Biochemist: The target is the bacterial CRISPR type III-B/RAMP module-associated protein Cmr5.

Its sequence: MTGTQTLEQKRASFALGRINARKSLTAGDQKKYVSYVSALPATIVMNGLGQALAAELAAAKGDAKNPHRLVYEDVAGWLTKTEALPELHGKTDLLEALVQGDQHVYVRAQGEALRYCTWLKQFARAFLENPDGTVDR

The starting nanobody, numbered sequentially along the chain: QVQLVESGGGLVQPGGSLRLSCAASGSISGLLLMGWYRQAPGEQRESVASMESSGTKNYADSVKGRFTISRDNAKNTVALQMNSLKPEDTAVYYCHAVLLRPGGFAQYWGQGTQVTVSS

The predicted pose of the binder on its target:
């Protein structure tokens, strides 16, 4: 790989890596993951990023292997690592950081989450519903 | 247009090793991931290992600790070192690449190379 990548390329690469990691789930949990990540962008638009992510954590009921928890982790992982959101870099509690941060950071985080989740959704549909990798989108 | 050229398959005894190689050529800008799938007779094709453009590696649980993916960026080549091979690793192994393209992404596949683990 070259040493220079666009932000869009970094989003797509990170999302694809998360989807590959989710191939270790049972087929049933993969279907649940796909369903949850497919609904997430609309939920973010309607309810806001913080509320959407909190709902994923609440639905997981403390189970670290629950597909809801994994969706949360796969979004939070990007938001706390991306150079586009330096204010969130390394935060261990993303939801607390979002609630306590200023509105400027929150708005940027929501926009970034929506752009990133477009890739997460596309790859989940392409690779988790069709684990042999034959479907092209 | 992208071409993936695989090499390195063969017959090996249980416990043995093989090294697969895949070179990508053509319009490879926007490369997101390269890796390996395998398909045993009567089974669905499954992901084995992959390398993200960032250098992050991913492995199927069944091969973790035995297989290692590596990359030579100068030649756009990925390799899969397969150690401690078992009869259940017998399959056709396919090189796979995913590239960013306008409006989405594209996938490319190699021709496949047979790996047979048999005493």
């Amino acid at each position: 790989m070259t040493g220079t990548q666009t932000l869009e390329q970094k989003r797509a690469s990170f999302a694809l890596g998360r989807i590959n990691a989710r191939k270790s789930l049972t087929a049933g949990d993969q279907k649940k993951y796909v369903s949850y990540v497919s609904a997430l962008p609309a939920t973010i638009v309607m309810n806001g990023l913080g509320q959407a992510l909190a709902a994923e954590l609440a639905a997981a009921k403390g189970d670290a292997k629950n597909p809801h928890r994994l969706v949360y982790e796969d979004v939070a992982g990007w938001l706390t690592k991306t150079e586009a959101l330096p204010e969130l870099h390394g935060k261990t509690d993303l939801l607390e950081a979002l609630v306590q941060g200023d509105q400027h950071v929150y708005v940027r985080a929501q926009g970034e989450a929506l752009r990133y989740c477009t890739w997460l959704k596309q790859f989940a549909r392409a690779f988790l519903e069709n684990p042999d990798g034959t479907v092209d989108r | 247009q992208v071409q993936l050229v695989e090499s390195g398959g063969g017959l090996v005894q249980p416990g043995g090793s093989l090294r697969l190689s895949c070179a990508a050529s053509g319009s490879i800008s926007g490369l997101l991931l390269m890796g390996w799938y395998r398909q045993a007779p009567g089974e669905q094709r499954e992901s084995v290992a992959s390398m993200e453009s960032s250098g992050t590696k991913n492995y199927a649980d069944s091969v973790k600790g035995r297989f290692t993916i590596s990359r030579d960026n100068a030649k756009n080549t990925v390799a899969l070192q397969m150690n401690s091979l078992k009869p259940e690793d017998t399959a056709v192994y396919y090189c796979h690449a995913v590239l960013l393209r306008p409006g989405g992404f594209a996938q490319y596949w190699g021709q496949g190379t047979q790996v047979t683990v048999s005493s």

Structural biologist: All the structures and binding effects are computed predictions, not measurements.

Biochemist: Does F105D+Q107W in the binder increase binding, decrease it or leave it unchanged?

Structural biologist: Predicted binding decreases sharply. In CDR3, F105 lies against target W119, F123, A126 and F127, and Q107 also meets that F127. The variant cannot be placed reliably, so its contacts are unknown. A charged aspartate probably suits this hydrophobic patch poorly, though either replacement could be responsible.

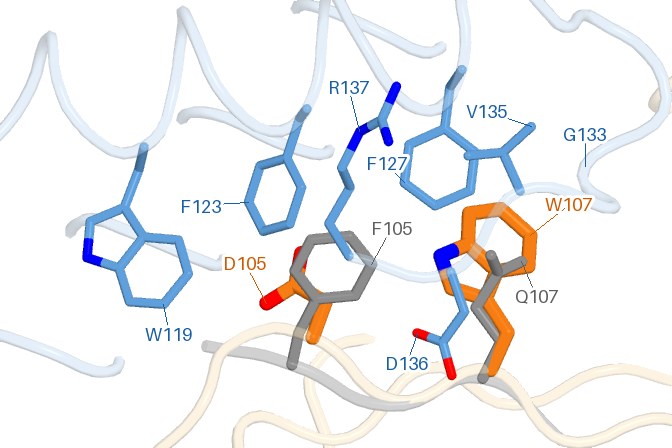
F105D+Q107W laid onto the parent's pose, with old side chains gray, new ones orange, and target residues, including W119, F123 and F127, blue. These views use one predicted model apiece and draw its polar contacts as dashes; the discussion ignores those that don't recur across predictions.

Biochemist: Could Q107F alone cost the binder some of its grip?

Structural biologist: Yes, the predicted grip loosens greatly. Glutamine rests against target F127, whereas phenylalanine yields no dependable binding arrangement. An aromatic neighbor might seem inviting, but this position may need glutamine's slender shape and polar tip.

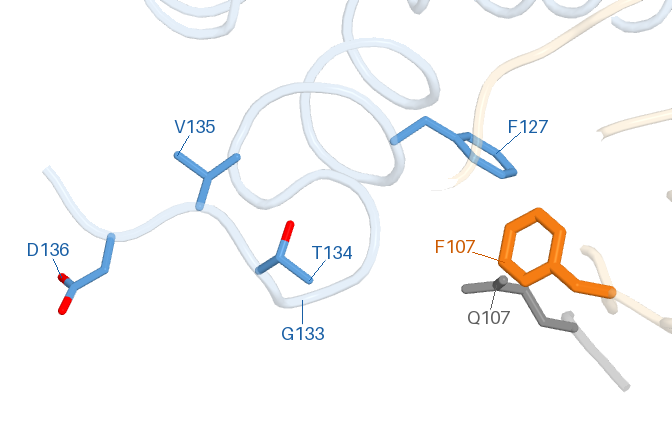
Q107F beside target F127 and G133 through D136.

Biochemist: Is binding better after L100V+F105Q, or not?

Structural biologist: It's predicted to be far worse. In the parent's CDR3, L100 contacts target Q9 and W119, while F105 covers the aromatic patch. The variant's placement is uncertain. Valine's shorter reach and glutamine's polarity could each compromise that hydrophobic cover.

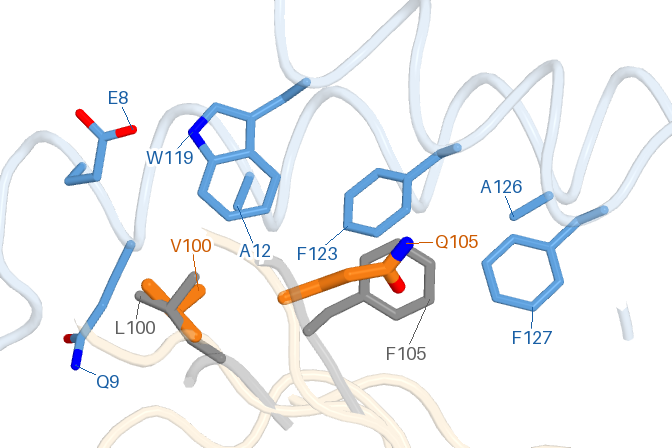
L100V+F105Q with target residues including Q9, W119, F123 and F127.

Biochemist: Is the N58F variant a stronger or weaker binder than the parent sequence?

Structural biologist: Stronger, in the prediction, so it becomes the parent sequence. This CDR2 position trades contact with target N20 for K23, whose long hydrocarbon stem may suit a ring. Elsewhere, binder L32 gains target L16 and binder V98 gains target F127, although binder S53 loses its hydrogen bond to target S13.

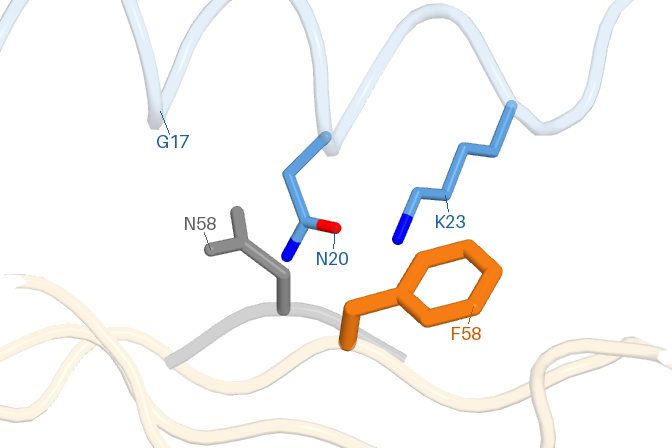
N58F with target G17, N20 and K23.

Biochemist: What happens to binding when the binder carries S54D?

Structural biologist: It is expected to deteriorate. This CDR2 serine has no stable contact, and aspartate only grazes target S13. Binder E52 gains a hydrogen bond to the backbone of target G17, but binder L32 loses target S13. The added charge may be costly without a good partner.

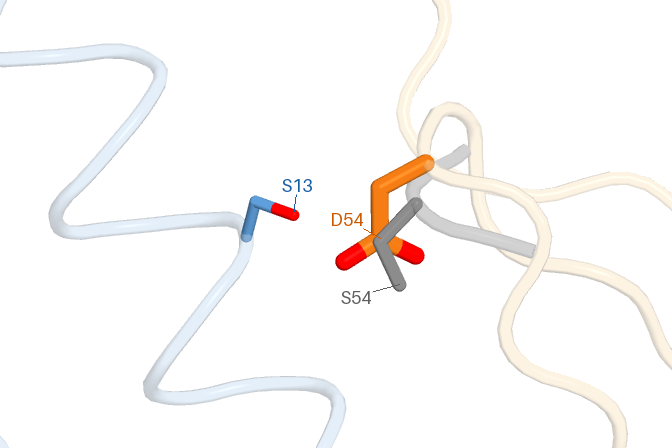
S54D near target S13.

Biochemist: How would you classify the effect of L31F+G104N?

Structural biologist: Predicted binding is essentially unchanged, so neither is kept. In CDR1, phenylalanine loses leucine's faint contact with target Q9. In CDR3, asparagine skims target W119 and Q122, as glycine does. Binder L100 picks up target A12, but both replaced positions look peripheral.

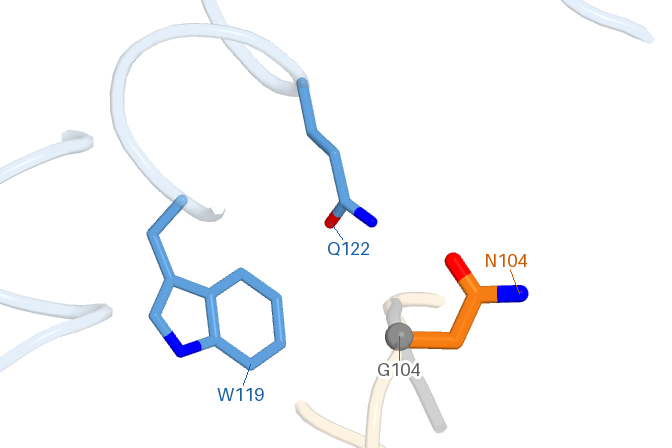
G104N beside target W119 and Q122.

Biochemist: Could S50T+S53T loosen the binder's hold?

Structural biologist: Yes, the modelled hold loosens. In CDR2, S50 hydrogen-bonds to target N20, whereas threonine merely brushes target N20 and K23. Position 53 stays marginally in touch with target S13. Threonine keeps the hydroxyl, but its extra methyl may disturb the bonding geometry at 50.

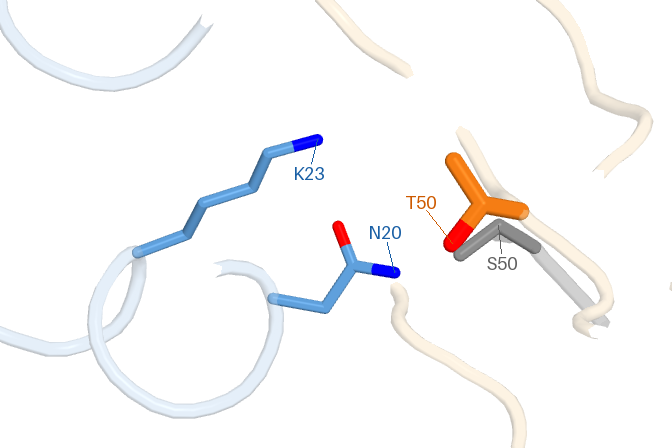
S50T with target N20 and K23.

Biochemist: Is binding better after S53T by itself?

Structural biologist: Not better; it's predicted to be about the same, and serine stays. Losing the light contact with target S13 seems harmless, which points to S50T as the likelier problem in the pair.

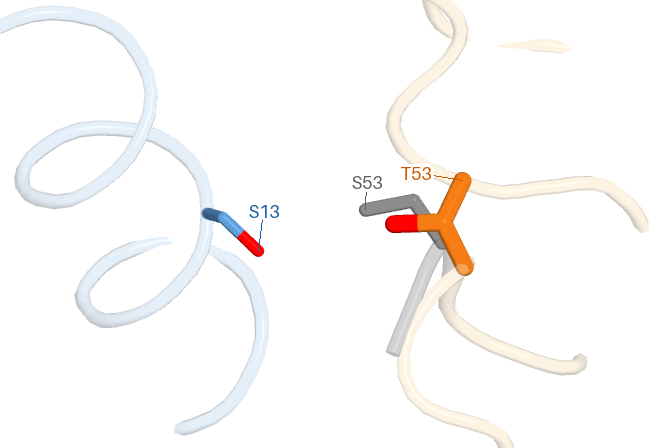
S53T near target S13.

Biochemist: Does V98S make a stronger or weaker binder than the parent sequence?

Structural biologist: Much weaker, by prediction. This CDR3 valine sits against target L16 and F127, while serine hardly reaches even F127. A smaller, polar side chain probably leaves a gap between those hydrophobic residues.

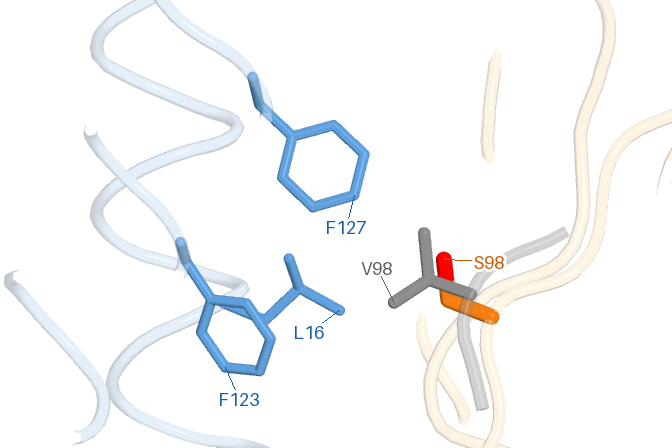
V98S with target L16, F123 and F127.

Biochemist: What happens with L31D?

Structural biologist: Computed binding deteriorates. Aspartate loses this CDR1 leucine's glancing contact with target Q9, but so does phenylalanine in the tolerated L31F+G104N. The contacts therefore don't explain the drop.

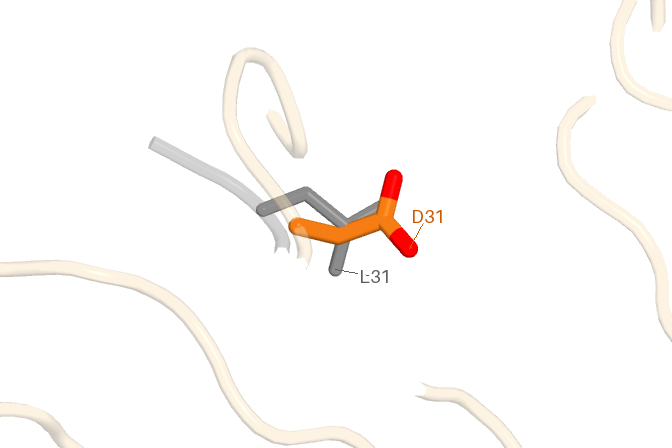
L31D, with no target residue close enough to draw.

Biochemist: Is binding increased, decreased or unchanged by L33Q+G104T?

Structural biologist: Increased, according to the prediction, and both enter the parent sequence. In CDR1, glutamine preserves leucine's contact with target L16 and adds a hydrogen bond to target N20. Meanwhile, binder S50 loses its bond to that asparagine, and binder V98 loses target L16. T104, like glycine, only skims target W119 and Q122. Glutamine's nonpolar stem and amide tip plausibly suit the mixed surface, but neither replacement can be credited alone.

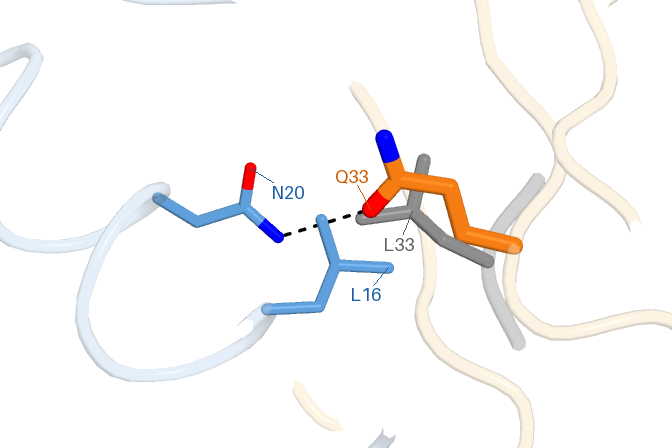
L33Q with target L16 and N20.

Biochemist: Could T104D cost some grip?

Structural biologist: No, the predicted grip stays about as before, and threonine remains. Both side chains lightly touch target W119 and Q122, suggesting a tolerant edge position. Binder framework residue R45 loses contact with target D132 at no evident cost.

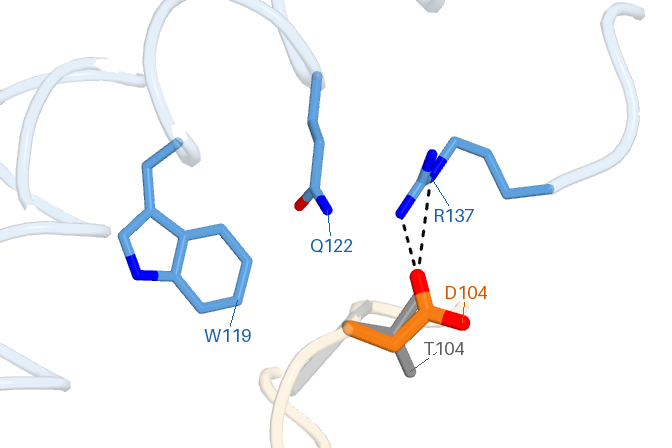
T104D with target W119, Q122 and R137.

Biochemist: Is binding better after F105S+Q107M, or not?

Structural biologist: It's far worse in the prediction. Binder F105 here spans target W119, Q122, F123, A126 and F127, with binder Q107 also against that last ring. No trustworthy arrangement emerges for the variant. Serine lacks the broad hydrophobic face and methionine lacks the amide, and either loss could matter.

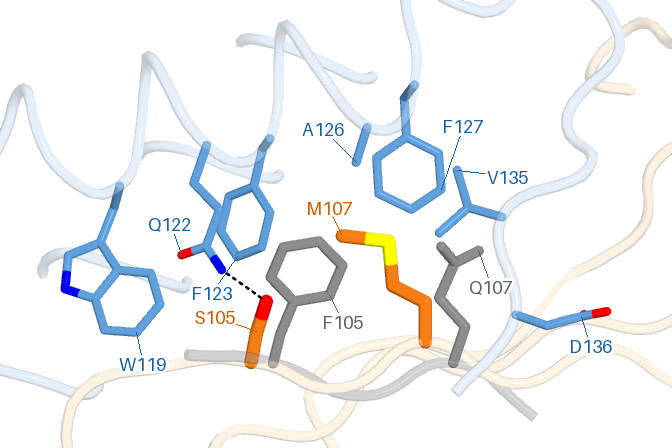
F105S+Q107M with target residues including W119, F123, A126 and F127.

Biochemist: Is the E52L variant stronger or weaker than the parent sequence?

Structural biologist: Stronger, as modelled, and it's carried forward. This CDR2 position exchanges a hydrogen bond to target N20 for packing against target L16, probably enlarging the hydrophobic cluster there. Binder L32 gains target A12, binder S47 gains target K23, and binder F58 leaves that lysine and picks up target G17.

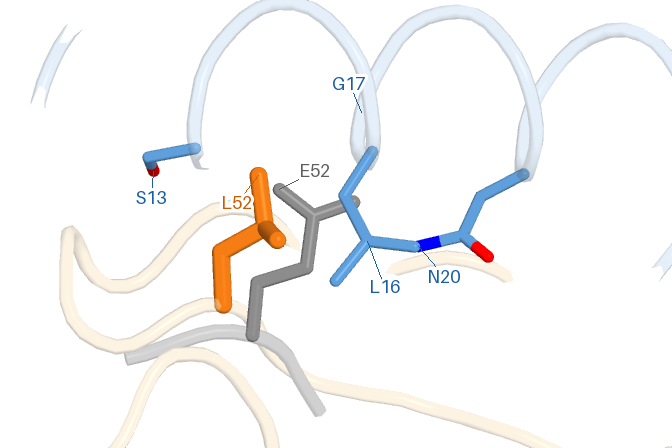
E52L with target S13, L16, G17 and N20.

Biochemist: What happens when the binder carries F58V+T104I?

Structural biologist: Binding is expected to deteriorate severely. The F58 ring spreads over target G17, N20 and A21, while valine reaches only N20. Isoleucine keeps threonine's slight contact with target W119 and Q122. Lost coverage of the helix is a plausible cause, though the two replacements aren't separated.

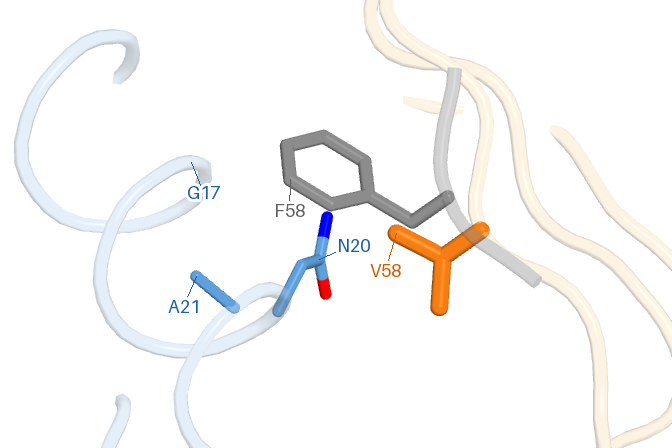
F58V with target G17, N20 and A21.

Biochemist: How would you classify A106S?

Structural biologist: Computed binding is about unchanged, so alanine stays. Neither side chain at this CDR3 position makes lasting contact with the target, and binder S47 loses target K23 without apparent penalty.

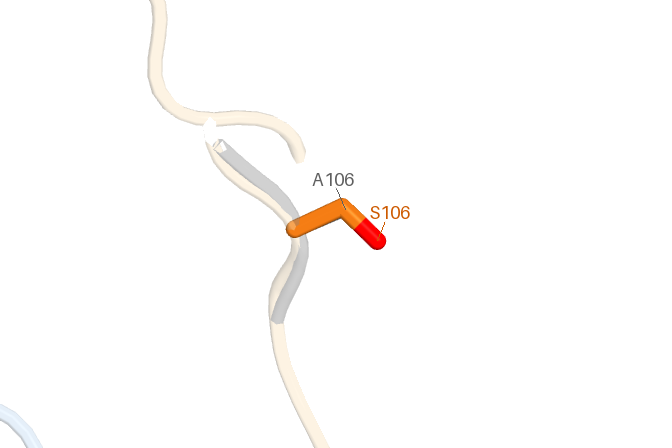
A106S, with no target residue near enough to show.

Biochemist: Could F105V cost the binder some grip?

Structural biologist: Yes, the predicted grip loosens. Of target W119, F123, A126 and F127, valine retains only F123. Binder R45 and S47 also lose their packing against target D132 and K23, respectively. Being hydrophobic seems insufficient here without the ring's breadth.

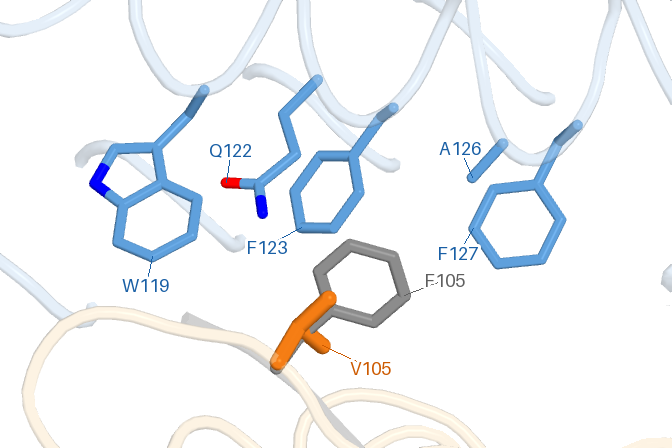
F105V with target W119, Q122, F123, A126 and F127.

Biochemist: Which design comes out best overall?

Structural biologist: The one carrying L33Q+E52L+N58F+G104T. It is predicted to bind far better than the starting nanobody, with a confidently modelled interface.

Its sequence: QVQLVESGGGLVQPGGSLRLSCAASGSISGLLQMGWYRQAPGEQRESVASMLSSGTKFYADSVKGRFTISRDNAKNTVALQMNSLKPEDTAVYYCHAVLLRPGTFAQYWGQGTQVTVSS

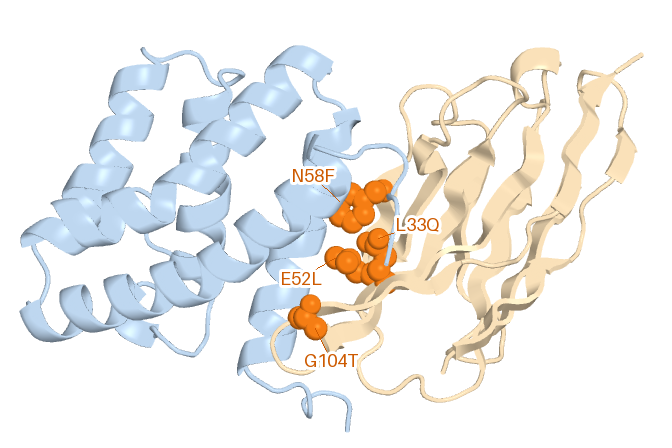
The final complex, with the target pale blue, the binder pale orange and side chains that differ from the start as orange spheres.

Biochemist: What does this target want from a binder?

Structural biologist: The predictions favor hydrophobic CDR3 coverage of the target helix bearing W119, F123, A126 and F127. In the binder, that means a broad ring at 105 and a nonpolar side chain such as valine at 98, with glutamine retained at 107. Leucine at 100 also contacts this patch, though its own contribution isn't isolated.

Along the target helix bearing L16, G17, N20 and A21, they favor binder leucine at 52 and phenylalanine at 58. Target N20 finds hydrogen-bond partners in binder S50 and Q33, the latter favored jointly with T104.

They disfavor shrinking binder 105, making 98 small and polar, putting phenylalanine at 107, introducing aspartate at 31 or 54, and probably branching at 50. Binder positions 53, 104 and 106 appear more forgiving.